The target is a carrier domain-containing protein from Hymenobacter.

Target sequence: MLPIQQQVYSYLPIRSTFTTKLASSSRFSEDLGMDQTDFFELVIRLENLYHVRIPDIELEQVRTADQLISCLNDQVVGQRWGCSLLMA

Starting nanobody (VHH), numbered sequentially along the chain: QVQLVESGGGLVQAGGSLRLSCAASGLTGFTLYMGWFRQAPGKEREFVAAIGYNGSTDYADSVKGRFTISRDNSKNTQYLQMNSLKPEDTAVYYCAAVELLSLPGFVTELYWGQGTQVTVSS

This is the structural model for those sequences.
């Protein structure tokens, strides 16, 4: 499975990656031209891929790829380490 | 140094086919997308087709159903099969690649080939 950062970038609008130099600080709406529907479709695809759910309150604060990557990584890491930490 | 090398261009009669190839070398990061753009004389460069690492594709409306893009990730090489060619497909075709650089705060870099001429005679 690709690293989370590469997975998030692989679901962004393809044509935008050829016309705009993107960074993880790039904003979904202002820099990538994604509307709310595009954003929620992206989130749902990633949630399903990793079998996690990002709380709605956290999603309301997400504007950029690095913020989404951070939220997603916390859910994925918490799921893995939660089981391991309880066994210690 | 990154180098994109196109091949397969040339002269073909309308209704014919060509297959373009583009080999990338010198990429050190993750090659996120590969694609083709074209520029006819007196016009702006336009998107033709692109393919992602996961095999997802996008095509300009003017080429859908006639052109097929593919990639071999192990060779960092992409191919454009162009069928049912029309005189309006005449252009310089540029190979492009988008690399995702693994830095704190990821960034993309875009690379271009030198271009290959495709000429479709009526």
């Amino acid at each position: 499975m690709l690293p989370i950062q590469q997975q998030v970038y692989s679901y962004l609008p393809i044509r935008s990656t050829f016309t705009t130099k993107l960074a993880s600080s790039s904003r979904f709406s202002e820099d990538l031209g994604m509307d709310q529907t595009d954003f929620f479709e992206l989130v749902i695809r990633l949630e399903n891929l990793y079998h996690v759910r990002i709380p709605d309150i956290e999603l309301e604060q997400v504007r950029t790829a690095d913020q989404l990557i951070s939220c997603l990584n916390d859910q994925v890491v918490g799921q893995r380490w939660g089981c391991s930490l309880l066994m210690a | 140094q990154v180098q994109l090398v196109e091949s397969g261009g040339g002269l073909v009669q309308a209704g014919g086919s060509l297959r373009l190839s583009c080999a990338a070398s010198g990429l050190t990061g993750f090659t996120l997308y590969m694609g083709w753009f074209r520029q006819a004389p007196g016009k702006e460069r336009e998107f033709v087709a692109a393919i992602g690492y996961n095999g997802s594709t996008d095509y300009a409306d003017s080429v859908k159903g006639r052109f097929t893009i593919s990639r071999d990730n192990s060779k960092n090489t992409q191919y454009l099969q162009m069928n049912s060619l029309k005189p309006e497909d005449t252009a310089v075709y540029y190979c492009a690649a988008v690399e995702l650089l693994s830095l704190p705060g990821f960034v993309t870099e875009l690379y271009w080939g030198q271009g290959t001429q495709v000429t479709v005679s009526s």

Every structure and every verdict on binding here comes from prediction, with nothing measured.

What does L100W do to the starting nanobody, our first parent? L100, in CDR3, rests against Q6 and Y9 on a target helix. The modelled interface deteriorates, and the variant cannot be placed on the target with confidence. That leaves no new contacts to read, but tryptophan may be too bulky for the space leucine fills.

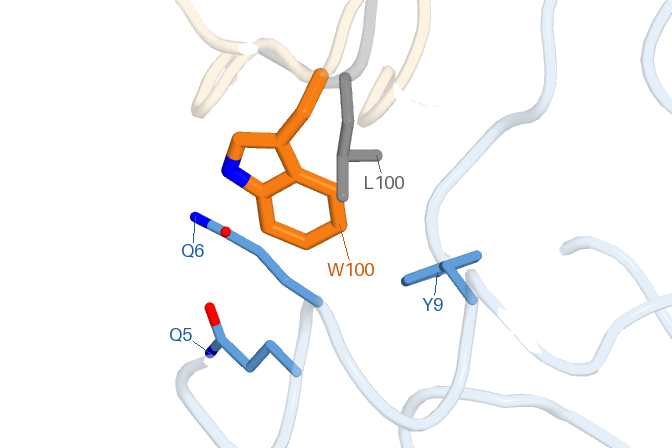
L100W beside target Q5, Q6 and Y9, with the old side chain in gray, the new one in orange and target residues in blue. Here and below, any dashes link polar atoms that lie close in one sampled model; the text goes by what most predictions agree on, which may be fewer bonds.

Does an extra methyl group matter in S56T? S56, in the binder's CDR2, only grazes target I14. The modelled interface stays about the same, so the parent is kept. Threonine does settle against I14, but this small nonpolar contact seems to add too little to count.

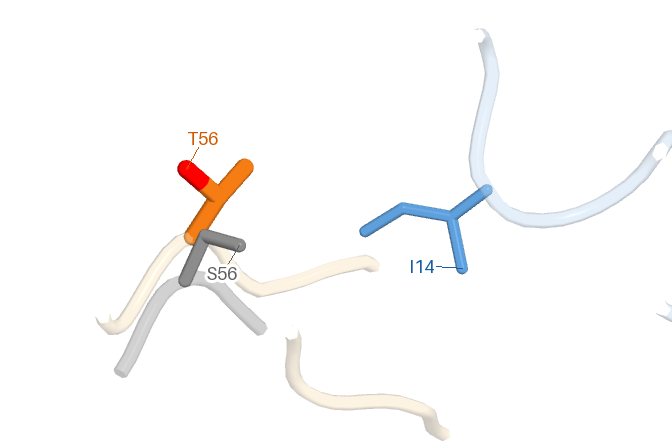
S56T next to target I14.

What if a nearby CDR2 side chain is removed, as in N54G? The parent's N54 makes glancing contact with target S10. There is no real change in the modelled interface, and N54 stays. Glycine has no consistent contact with the target, which suggests that the asparagine contributes little here.

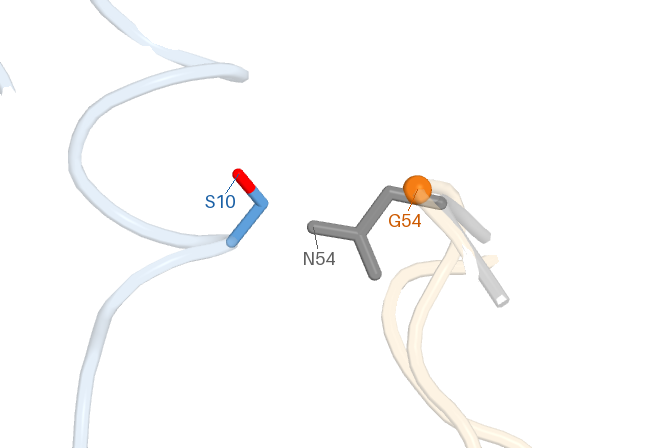
N54G shown with target S10.

How does the longer polar side chain of T108Q fare in CDR3? T108 lies against target Y9 and hydrogen-bonds to the backbone of target L22 through both its own backbone and its hydroxyl. With glutamine, the modelled interface deteriorates. No reliable binding arrangement emerges. Threonine holds its hydroxyl close to the main chain, and glutamine's amide probably sits too far out to do the same job.

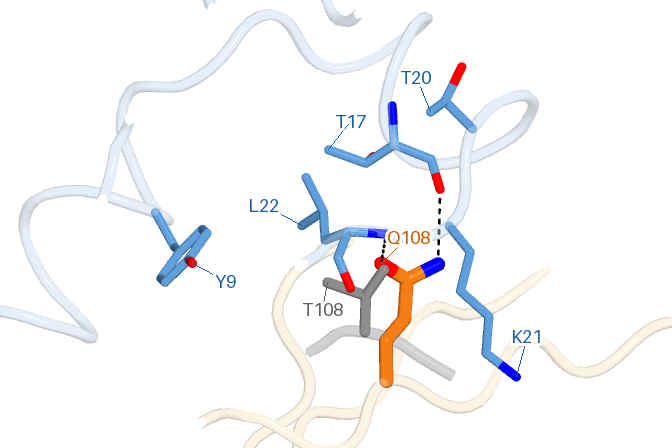
T108Q among target Y9, T17, T20, K21 and L22.

What is a hydroxyl worth in Y33F? In CDR1, Y33 hydrogen-bonds to the target backbone at Y9, S10 and L12, while its ring meets target I14, T17 and F18. The modelled interface improves, and this variant becomes the parent. Phenylalanine gives up the hydrogen bonds, keeps the ring contacts and also presses against S10. A buried polar group must shed its water, and the bonds it makes do not always repay that cost. A plain aromatic ring may therefore suit this largely nonpolar patch better.

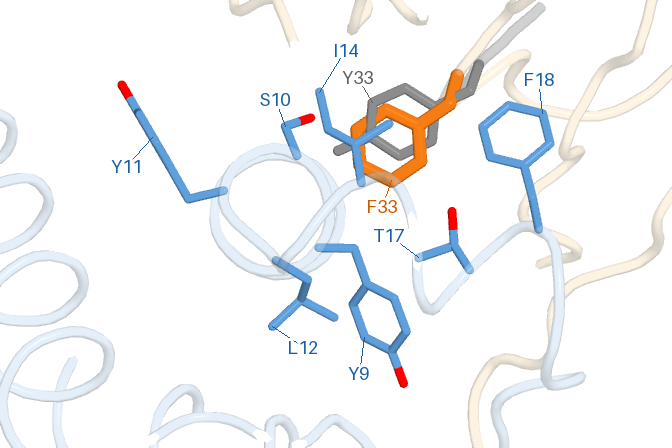
Y33F with target Y9, S10, L12, I14, T17 and F18.

What happens when T108E puts a negative charge into CDR3? In the new parent, T108 touches target L22 and holds its backbone by both main chain and hydroxyl. The modelled interface deteriorates. Glutamate contacts target K21 and L22 and still bonds to the L22 backbone, but the bond between the two main chains is gone. The neighbours shift too: binder F106 leaves target Q5 and Y9 for K21, binder V107 picks up Y9 and L22, and binder V98 loses target T17. The longer side chain appears to pull the loop out of position.

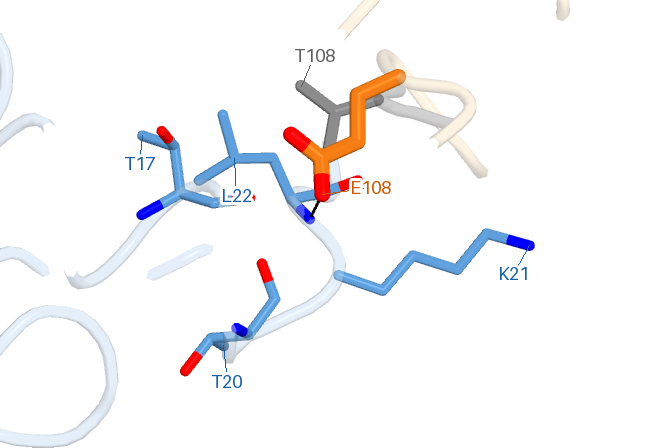
T108E near target T17, T20, K21 and L22.

And if a charge is traded for a ring, in D58Y? D58, in CDR2, lies against target R15 and forms a salt bridge with it. The modelled interface deteriorates sharply, leaving no trustworthy placement of the binder. Tyrosine is neutral and much larger, so the likely cause is loss of the charge pair, perhaps with crowding as well.

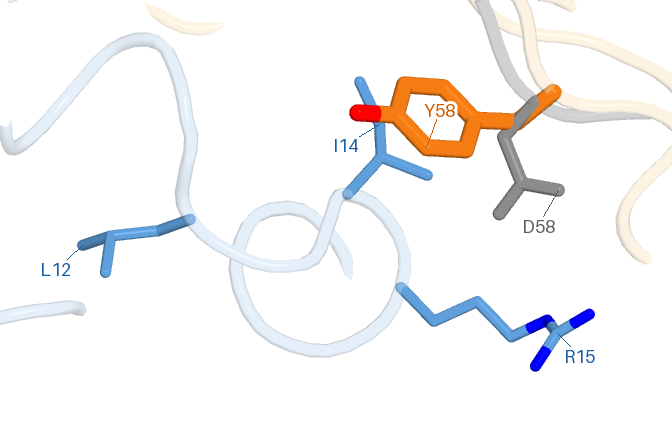
D58Y beside target L12, I14 and R15.

What about a ring traded for a charge, in F33R? The parent's F33 sits against target S10, I14, T17 and F18. Here the modelled interface deteriorates. Arginine bonds to the target backbone at Y9, S10 and L12, as tyrosine does, and touches S10, I14 and F18. Binder G105 gains a hydrogen bond to target S24, but both position 33 and binder V98 lose contact with target T17. Both polar residues make backbone bonds here and both trail phenylalanine, which suggests that nonpolar burial is worth more at this spot.

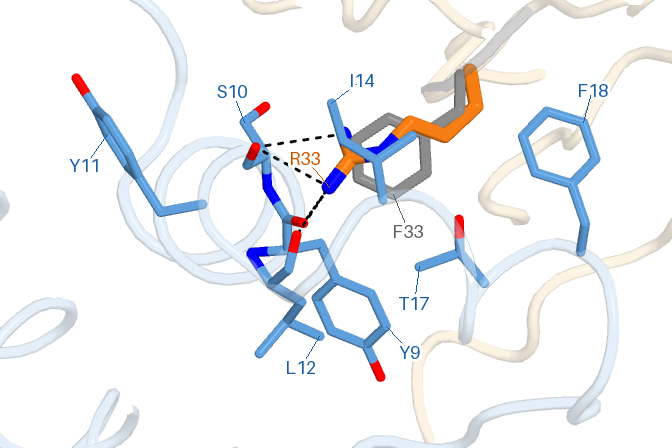
F33R with target Y9, S10, L12, I14, T17 and F18.

What does a large side chain do where there was none, in G105Y? G105, in CDR3, just brushes target S24. The modelled interface is essentially unchanged, and glycine is retained. The tyrosine finds no lasting partner on the target, so it probably points toward solvent.

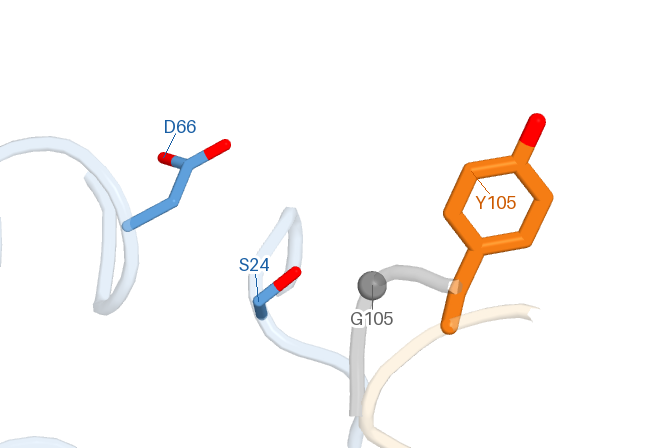
G105Y shown with target S24 and D66.

How does the same ring behave a little further along, in T108Y? T108 sits against target L22, tied to its backbone by main chain and hydroxyl. This substitution makes the modelled interface deteriorate severely, and the prediction settles on no dependable complex. Where two backbones run this close together, there is presumably little room for an aromatic ring.

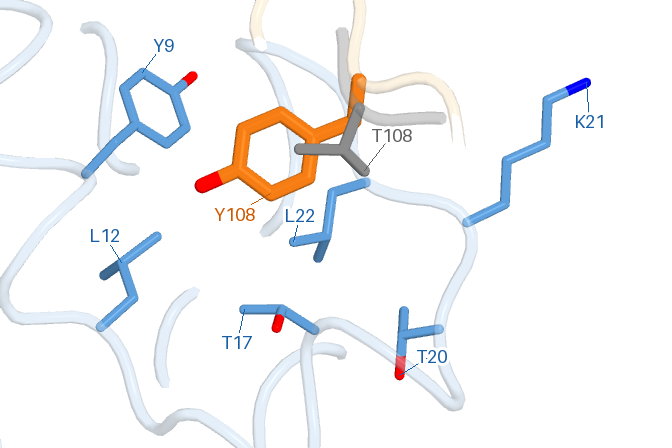
T108Y among target Y9, L12, T17, T20, K21 and L22.

What comes of enlarging a nonpolar CDR1 residue with L32W? L32 nestles against Y9 and S10 on the target helix. The result is a large deterioration of the modelled interface, with no convincing position for the binder. As at binder position 100, leucine may already fill the available space, so that a broad, rigid indole would push the surfaces apart.

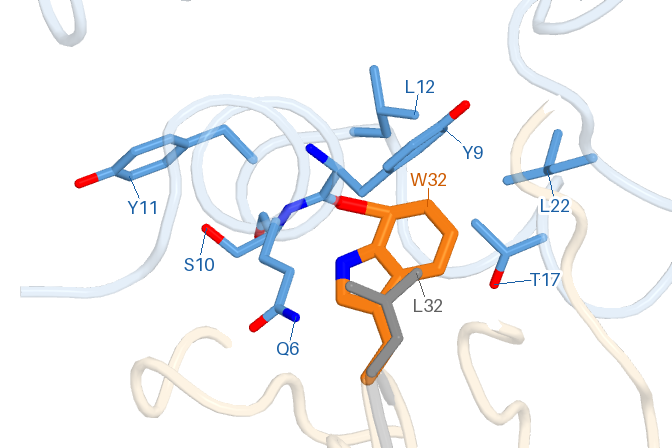
L32W with nearby target residues, including Q6, Y9 and S10.

Does a longer reach matter in S56Q? In this parent, S56 only skims target S10 and I14. The modelled interface holds level, and the substitution is not carried forward. Glutamine bonds to the S10 backbone and leans on I14, and binder N54 gains a hydrogen bond to target Y11. These added contacts do not explain the flat result, though ordering and dehydrating a flexible amide may cost about what they return.

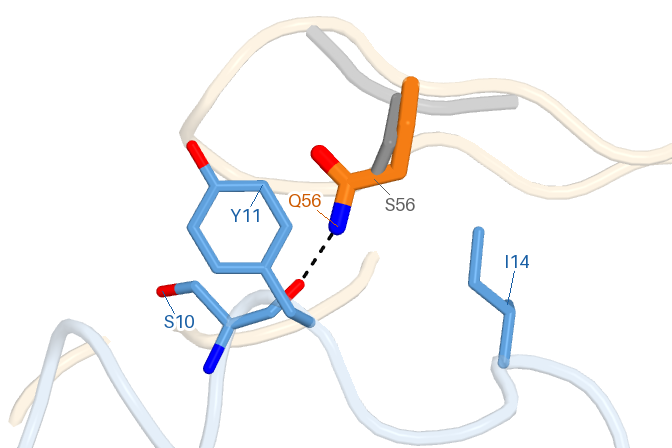
S56Q next to target S10, Y11 and I14.

What does histidine make of the CDR2 site in D58H? D58 touches target R15 and pairs with its positive charge. The modelled interface deteriorates greatly, and the binder's placement becomes uncertain. Histidine can form hydrogen bonds but offers no negative charge. Together with D58Y, this points to the salt bridge as important, although both replacements also bring in a ring.

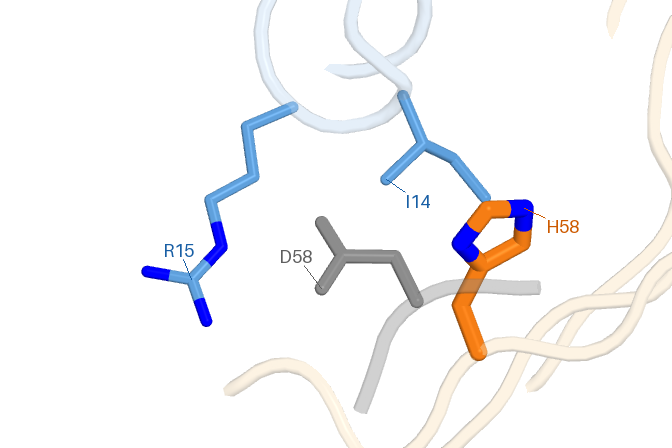
D58H beside target I14 and R15.

What follows when S56R brings a positive charge to CDR2? The parent's serine makes only faint contact with target S10 and I14. The modelled interface improves, and the variant, carrying Y33F/S56R, becomes the parent. Arginine hydrogen-bonds to the target backbone at S10 and L12 and lies along target Y11 and I14. It also comes near the like charge of target R45, apparently at a tolerable cost. Its length and multiple donors probably let it engage backbone carbonyls and cover surface more fully than threonine or glutamine can.

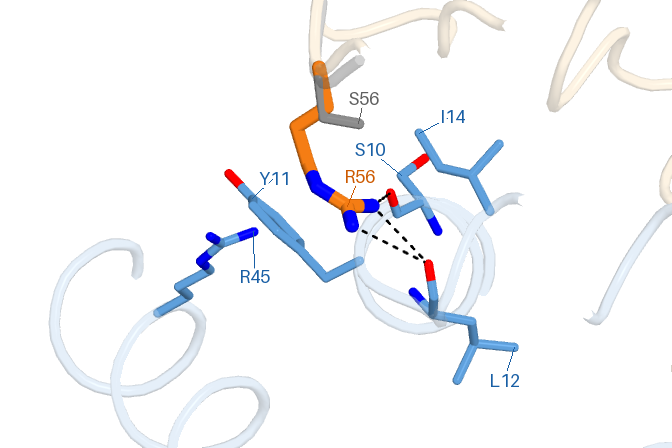
S56R with target S10, Y11, L12, I14 and R45.

How much difference does V98G make? V98, near the start of CDR3, contacts target T17 and F18. The modelled interface deteriorates steeply. Glycine keeps no stable contact, and the losses spread: binder F33 parts from target S10, binder D58 from target I14, and binder T108 from target Y9. Removing the valine probably leaves a cavity beside F18 and loosens the base of the loop.

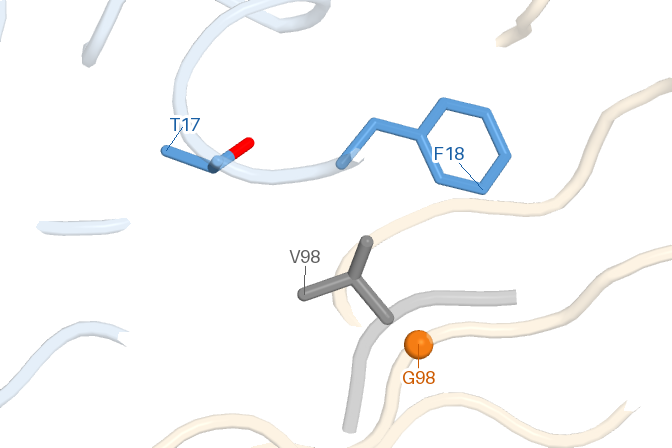
V98G next to target T17 and F18.

What if the same valine, lying against target T17 and F18, exchanges a methyl for a hydroxyl in V98T? The modelled interface is much as before, and the parent keeps valine. Threonine holds on to F18 but not T17, while binder F106 gains contact with target S24. Set beside glycine, this suggests that a branched shape against F18 matters more than being wholly nonpolar.

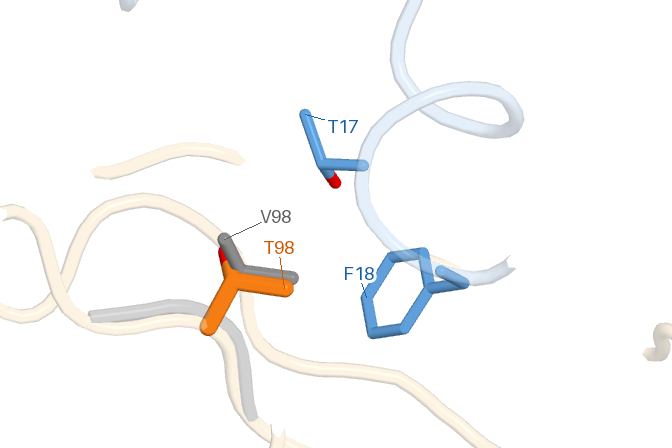
V98T next to target T17 and F18.

What does a new aromatic ring do in A96F? The small A96, at the base of CDR3, touches target F18. The modelled interface deteriorates. The new phenylalanine also touches F18, and binder F47 now reaches it, but binder F33 and A50 lose it, and binder D58 loses target I14. The ring seems to intrude on the hollow that receives F18, displacing it from its usual partners.

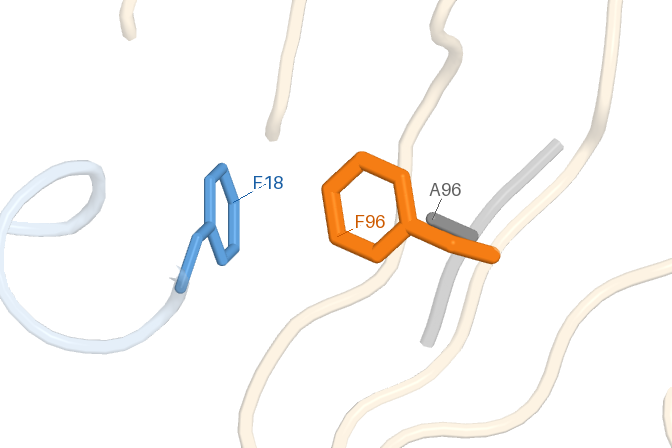
A96F shown with target F18.

How does a long, positive side chain fare in T108K? In this parent, T108 contacts target Y9 and L22 and bonds to the L22 backbone through main chain and hydroxyl. The modelled interface deteriorates by a wide margin. Lysine still touches L22 but bonds instead to the target backbone at T17 and T20. Binder F106 loses its backbone bond to target Y9, binder V107 loses target A23, and binder V98 loses target T17. Every replacement tried here is larger than threonine and does worse, whatever its charge, so size and bonding geometry are the likely issue.

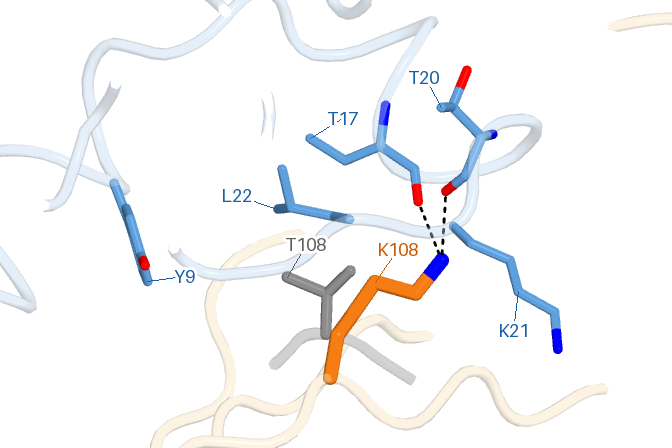
T108K among target Y9, T17, T20, K21 and L22.

The best design overall is Y33F/S56R. Its modelled interface improves greatly on that of the starting nanobody and is predicted with moderate confidence.

Final sequence: QVQLVESGGGLVQAGGSLRLSCAASGLTGFTLFMGWFRQAPGKEREFVAAIGYNGRTDYADSVKGRFTISRDNSKNTQYLQMNSLKPEDTAVYYCAAVELLSLPGFVTELYWGQGTQVTVSS

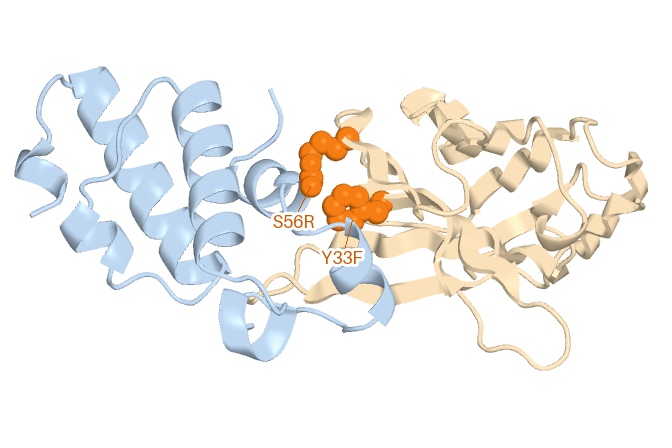
The whole final complex, with the target in pale blue, the binder in pale orange and the side chains changed by Y33F/S56R as orange spheres.

So what does this target want from a binder? The predictions favor a nonpolar hollow for target F18, lined by binder F33, F37, A50, A96, V98 and L110. Within it they prefer phenylalanine to tyrosine or arginine at 33, a small residue at 96, and a compact branched one, valine or threonine, at 98. Against the target helix bearing Q6, Y9 and S10, they favor keeping the binder's leucines at 32 and 100.

Among the polar contacts, the predictions favor aspartate at binder position 58 to pair with target R15, arginine at 56 to reach the target backbone at S10 and L12, and threonine at 108 to hold CDR3 against the backbone of target L22. Binder positions 54 and 105 look less important, on the evidence of one substitution each. The models argue against tryptophan at 32 or 100, a ring at 96, glycine at 98, loss of the acid at 58 and longer side chains at 108. They also caution against valuing a hydrogen bond for its own sake: arginine bonds to the same stretch of target backbone from either 33 or 56, yet the modelled interface improves only from 56, where it takes no nonpolar ring away.